# Designing a minibinder against adenosylcobinamide kinase

The target was adenosylcobinamide kinase from Bacillaceae.

Target sequence: MIFISGGVRSGKSSLAEQMAQQMYAEQNASALYYMATTKRNHDKEMNERIKLHQASRSESWITVEEPLYIDDRINELQSHSILLIDCLTVWSSNVLFSENAKLETMVKRVENLVQTAKDKNIAVIFVSNDLNEDIPIKDSGVQEYVFSLEAVHKCVVQLCDQAFQVIAGCPIRWK

Starting binder sequence: SDEEKAEKSRRRRNYLDFVMYVFPYSQDGYDLLSDFVEVVENDPDATEDDKKSAEEAKERKEKIKEYLSQ

Predicted complex (target, then binder):
Amino acid sequence: MIFISGGVRSGKSSLAEQMAQQMYAEQNASALYYMATTKRNHDKEMNERIKLHQASRSESWITVEEPLYIDDRINELQSHSILLIDCLTVWSSNVLFSENAKLETMVKRVENLVQTAKDKNIAVIFVSNDLNEDIPIKDSGVQEYVFSLEAVHKCVVQLCDQAFQVIAGCPIRWK
Amino acid sequence: SDEEKAEKSRRRRNYLDFVMYVFPYSQDGYDLLSDFVEVVENDPDATEDDKKSAEEAKERKEKIKEYLSQ
């Protein structure tokens, strides 16, 4: 499993897509999945920009939309496949937005996803945002959400074989 | 109850601030703010604080849209 983090316009998604395509070809995998954790945008102009981004992908990609139950959705995917999840930060935000969502729930879904991936021989690439540690957080409610996101990142990185940070298009391997 | 509505509004405000903190001027931020606005505008029990938060989210969405079009 691979974890990739980066800032806005860092090239993290492009790197993740390239790695997934390379693994798909090298392993002769059954399928190449892109799991989008964002909900469909109803803004027509922004939706057209999303369609242009999707059209730049090769024809081998299968897109799956799952904003919340990533651990259930992976059960529907073919065994011996490549799965790119874009992204954990948005997924975490979606789960936190649900009433009474707790860090324990988020960690459990990650653990279930990882276990299913192992059982089905699905290679997973996680994409996430870098957390900005230099900006002070003054609101205790916001701090709780950020701590939850940080804990999800730590959980995923501990479970992954490799971890990268993308800075200005340049990957730096941390694990 | 009024207490339940107030707590729900507080959580919504905290979530909005969290999204703005973690997703400065990104497509992901735009999409999450759109979801927030949709939830508030479809809530018949939305408080005045909720409506104010939704307007702030809409203003940020326009700034993000302008930024991303460059």

Every structure and every effect on binding described here came from computation, not from experiment.

## Contacts from the first and third helices

Round 1 combined R11I and L68P, and the variant was predicted to bind worse. Binder R11, in the first helix, had only grazed target Y145, while L68, in the third, had made a backbone hydrogen bond to target R49. The variant could not be placed reliably on the target. Proline lacks a backbone NH and may have disturbed the helix, but the two replacements could not be judged separately.

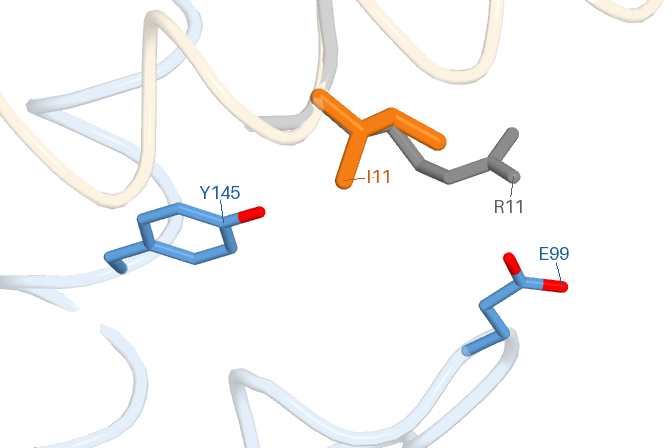
R11I is overlaid on the parent's pose near target E99 and Y145, with the old side chain gray, the new one orange and target residues blue. Only one of the repeated predictions is pictured each time, with dashes for its possible hydrogen bonds; the description keeps to bonds found in a majority of the models.

Round 2 introduced E3D, N14R and E48D, leaving predicted affinity essentially unchanged. Binder positions 3 and 48 had no consistent target contact before or after. In the first helix, N14 had rested against target G141, and the longer arginine also reached V142 and Y145. Meanwhile, the binder's third helix lost packing against target E45 and R9, which may have offset any gain. The parent sequence was retained.

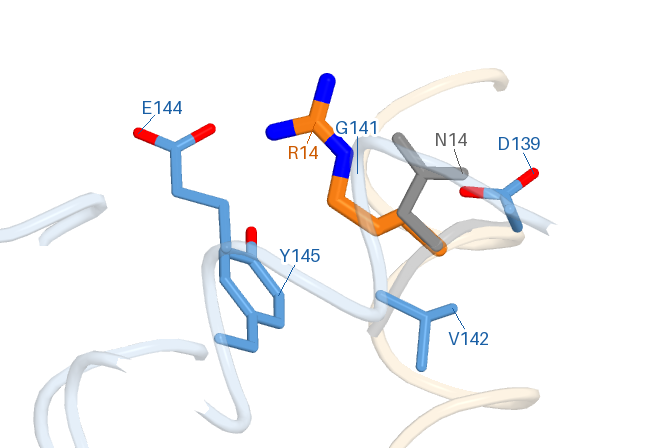
N14R is shown with target D139, G141, V142 and Y145.

In round 3, N14H and D35N together raised predicted affinity. Binder H14 kept the contact with target G141 and added Y145, a plausible partner for its flat ring. In the second helix, D35 had lain against target K39, whereas N35 only brushed K39 and F97. The gain came despite the loss of a hydrogen bond to target N41 and a salt bridge to target D43. Neither replacement could be credited alone, and both entered the parent sequence.

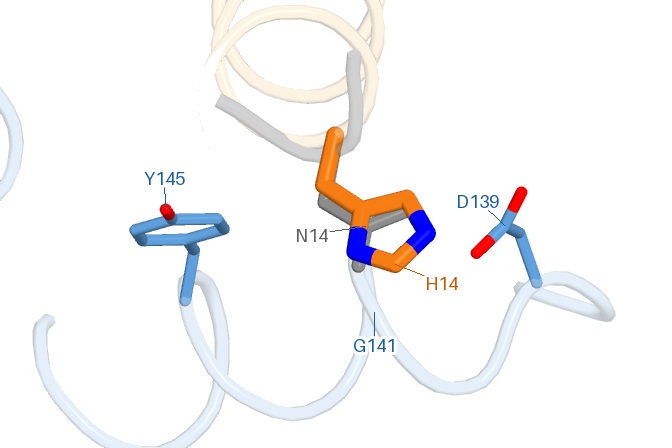
N14H is shown beside target D139, G141 and Y145.

## The aromatic core around target S93 and F97

Round 4 tested F18Y, which was predicted to bind far better. Binder F18, in the first helix, had sat against target S93, Y145, V146 and L149. Tyrosine kept most of that packing and added a hydrogen bond to S93, while binder Y15 gained one to the S93 backbone. A hydroxyl is costly to bury without a partner, but here the serine offered one, which probably explained much of the gain. F18Y was carried forward.

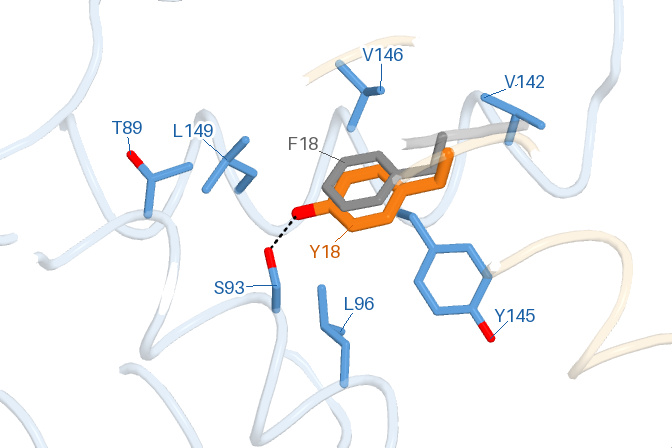
F18Y is shown among target S93, L96, Y145, V146 and L149.

With Y15M and V22Y in round 5, predicted affinity was far lower. In the parent sequence, binder Y15 had bonded to the target S93 backbone and nestled against S93, F97 and Y145, while V22, farther along the first helix, had touched target L149. No dependable model of the complex emerged. Methionine removed both a ring and a hydroxyl, and tyrosine may have been too bulky at position 22, so either could have been responsible.

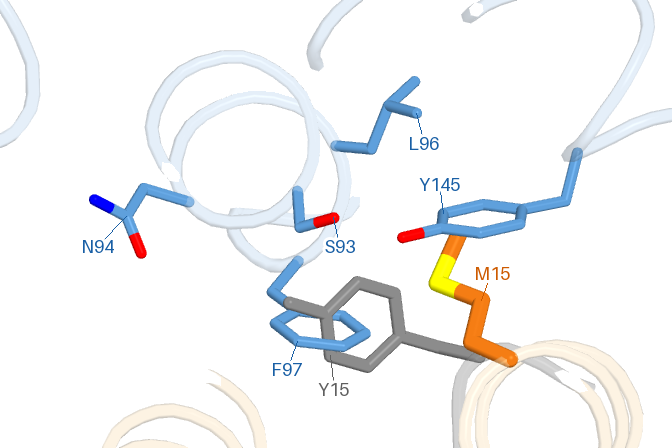
Y15M is shown near target S93, F97 and Y145.

Round 6 made the single replacement L32F, and the binder was predicted to bind much worse. Leucine, in the second helix, had rested on target S93, and phenylalanine reached V90 as well. Although some other contacts appeared, binder Y15 lost its hydrogen bond and packing with S93, and R11 lost a backbone hydrogen bond with target Y145. The larger ring seemed to crowd a site already well filled, so leucine stayed.

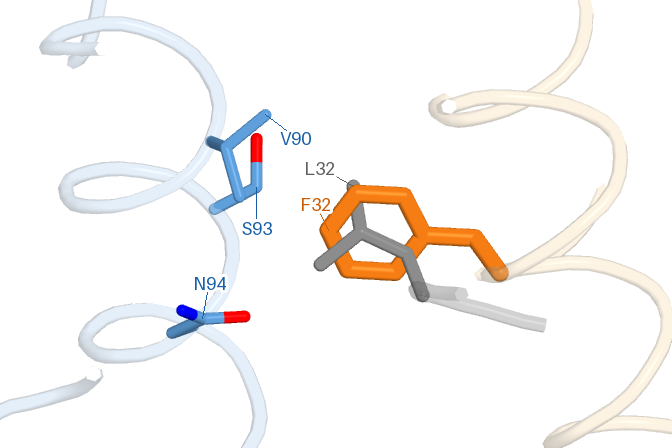
L32F is shown next to target V90, S93 and N94.

In round 7, F36I lowered predicted affinity. Both side chains at this second-helix position touched target F97, though the variant lost the backbone hydrogen bond between binder R11 and target Y145. Isoleucine preserved hydrophobicity, but its branched shape probably matched the target ring less well than another flat ring did. Phenylalanine was kept.

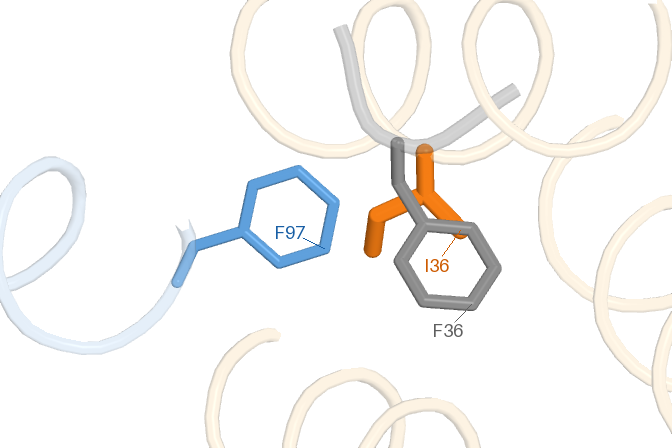
F36I is shown with target F97.

Round 8 tried H14Y, with no appreciable change in predicted affinity. Like histidine, tyrosine met target G141 and Y145, and it extended to D139. Elsewhere, binder F23 gained packing against target S93 as Y15 lost it. Position 14 apparently accepted either ring, and H14 remained in the parent sequence.

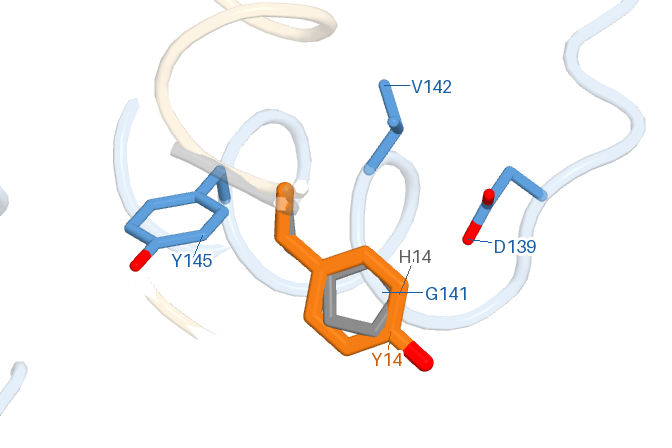
H14Y is shown alongside target D139, G141, V142 and Y145.

Y18V, in round 9, was predicted to bind far worse. Binder Y18 had hydrogen-bonded to target S93 and filled the space beside Y145 and V146, and with valine there was no trustworthy bound arrangement. Read alongside round 4, this suggested that the ring supplied essential bulk and the hydroxyl improved on it. Valine offered neither and was discarded.

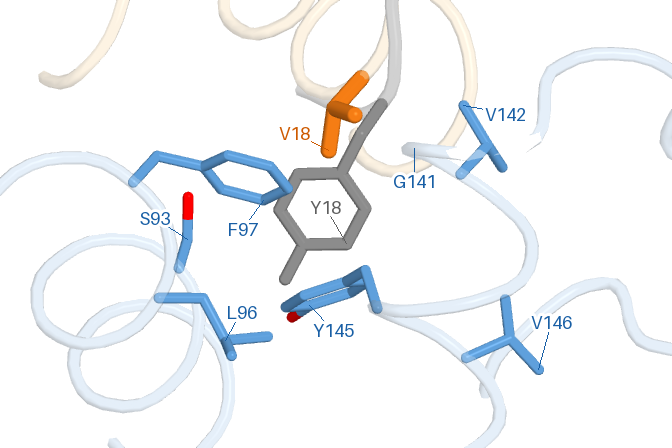
Y18V is shown amid target S93, L96, Y145 and V146.

## The second helix and its preceding loop

Round 10 combined Q27E, D28T and F36Y, and predicted affinity fell. Binder E27 kept glutamine's contact with target M46 and added a salt bridge to R49. T28 still touched target V90, and Y36 still touched target F97. The first helix, however, loosened: H14 lost target Y145, Y15 lost its hydrogen bond to the S93 backbone, and Y18 lost packing against S93. The new salt bridge apparently did not compensate, and none of the replacements was kept.

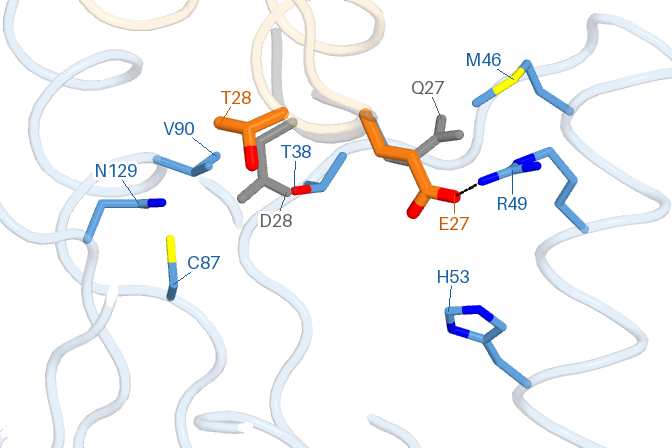
D28T and Q27E are shown with target M46, R49 and V90.

The round 11 variant, carrying F23Y, D28W and F36A, was predicted to bind much worse. Binder F23, in the loop before the second helix, had covered target T89 and V90, with D28 also against V90 and F36 against F97. The modelling found no convincing placement for the variant. Added bulk near V90 and the missing ring beside F97 were both plausible causes.

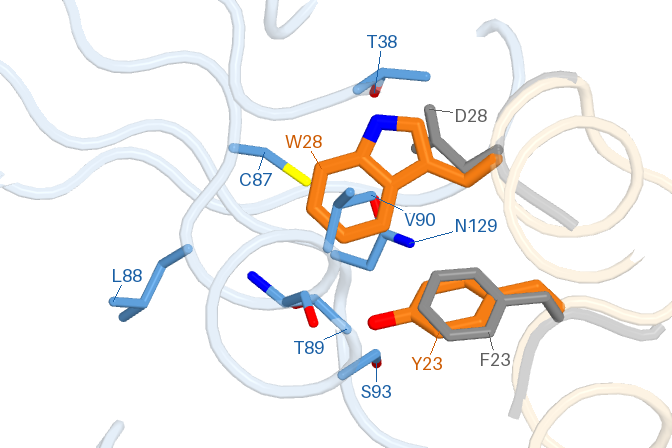
D28W and F23Y are overlaid on the parent's pose near target T89, V90 and S93.

Round 12 tested F36E alone, and predicted affinity dropped sharply. The parent's ring had lain against target F97, but the glutamate variant gave no reliable complex. A carboxylate prefers water or a polar partner and would be a poor neighbour for that hydrophobic ring. Every variant that replaced binder F36 had fared worse, although only isoleucine and glutamate were tested singly.

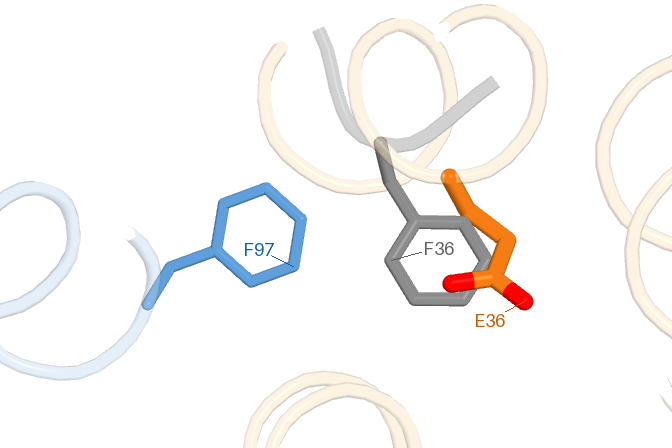
F36E is overlaid on the parent's pose beside target F97.

In round 13, V39E was predicted to bind worse. Binder V39, about a helical turn beyond F36, had also touched target F97. Glutamate made no lasting target contact, and F36 lost its hold on F97 too. New contacts with target N132 and R9 did not make up the difference. Valine, which was retained, seemed to help complete a nonpolar patch around F97.

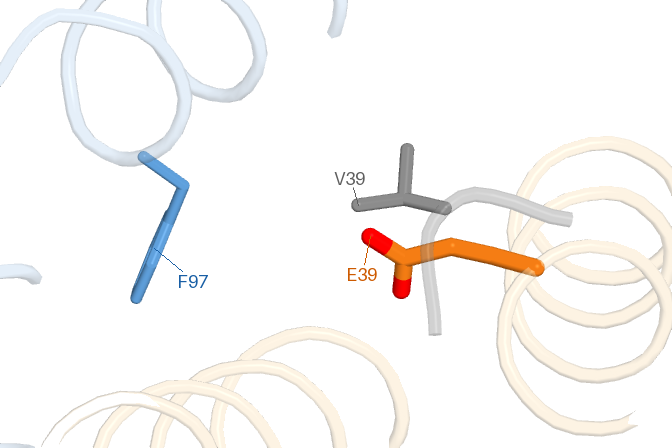
V39E is shown near target F97.

## Polar edges and outlying positions

Round 14 isolated Q27E, and predicted affinity stayed about level. Glutamate touched target M46 just as glutamine had, without the salt bridge to R49 seen in round 10. The charge alone therefore offered no evident benefit, and the loss in round 10 more likely involved D28T or F36Y. The parent sequence kept Q27.

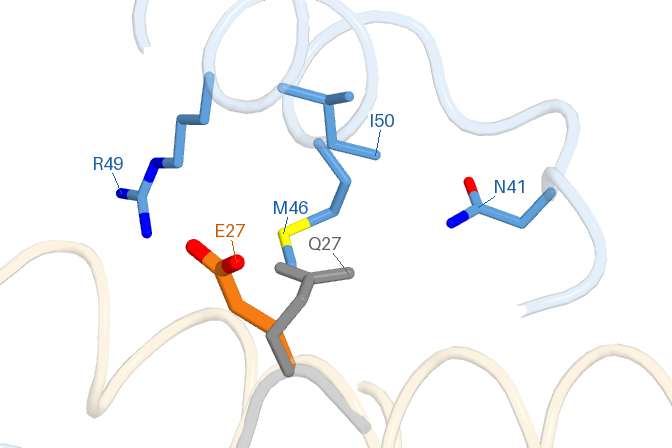
Q27E is shown with target N41, M46, R49 and I50.

L68I, in round 15, made little difference to predicted binding. Binder L68 had formed a backbone hydrogen bond with target R49, whereas isoleucine had no persistent contact. This end of the third helix thus appeared to contribute little, and the replacement was not adopted.

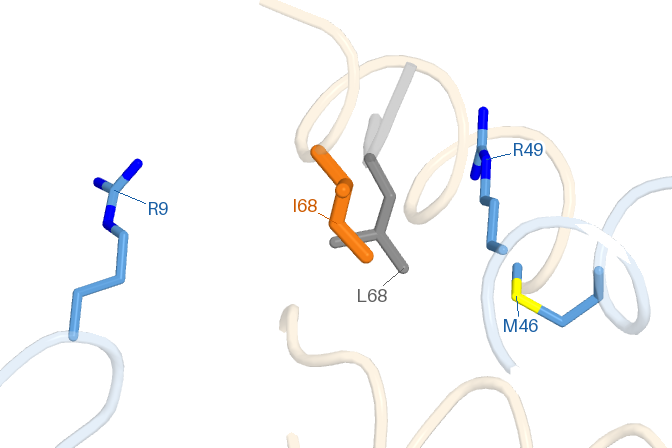
L68I is shown near target R9, M46 and R49.

Round 16 introduced M20K, which was predicted to bind better. Neither residue at this first-helix position consistently touched the target, although binder F23 gained contact with target S93. That contact had also appeared in variants that did not improve, so the contacts did not explain the result. M20K joined the parent sequence.

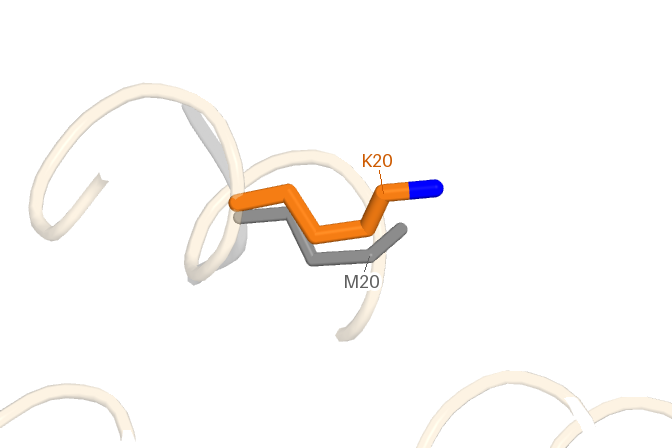
M20K is shown with no target residue close enough to be drawn.

In round 17, D17N, Q27E and Y30R together gave higher predicted affinity. Binder D17, in the first helix, had sat near the like charge of target D139, and neutral asparagine formed a hydrogen bond with it instead. E27 moved from target M46 to a salt bridge with R49. R30 gave up tyrosine's packing against target D43 and M46, and its hydrogen bond to D43, for a salt bridge with E45. Binder D31 also engaged target M46 and R49, and S34 bonded to D43. Better charge matching was a likely explanation, though no single replacement could claim the gain. All were kept.

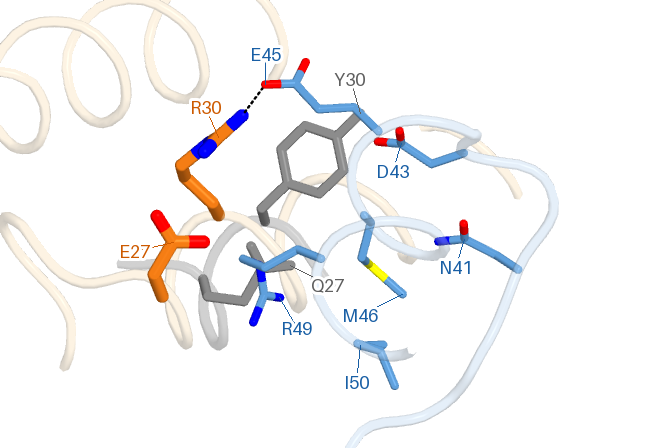
Y30R and Q27E are shown with target D43, E45, M46 and R49.

## What the predictions favor

The best design came from round 17 and carried N14H, D17N, F18Y, M20K, Q27E, Y30R and D35N. It was predicted to bind far better than the starting design, and its interface was modelled with confidence.

Final binder sequence: SDEEKAEKSRRRRHYLNYVKYVFPYSEDGRDLLSNFVEVVENDPDATEDDKKSAEEAKERKEKIKEYLSQ

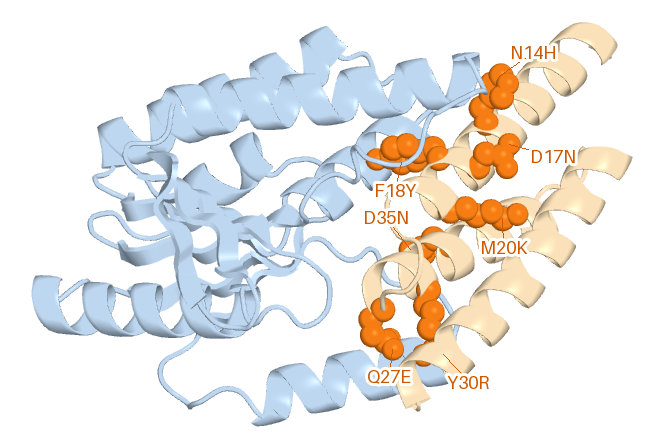
The final complex is shown with the target pale blue, the binder pale orange and the side chains that differ from the start as orange spheres.

The predictions favor an aromatic core around target S93, F97 and Y145. The clearest preference is for tyrosine at binder position 18, where a ring fills the site and a hydroxyl can bond to S93. Target F97 is best served by phenylalanine at position 36 and a nonpolar neighbour such as valine at 39. Position 32 favors leucine over phenylalanine, while position 14 accepts histidine or tyrosine. Binder Y15, V22 and F23 extend this core but were replaced only in combinations, and Y21, which contacts target N132, I135, I137 and V146, was never varied.

At the edges, the predictions favor complementary polar groups, taken as a set: a neutral amide at binder position 17 beside target D139, an acid at 27 facing target R49, and a base at 30 facing target E45. They argue against shrinking position 18, adding bulk at 32, or placing acidic side chains against target F97.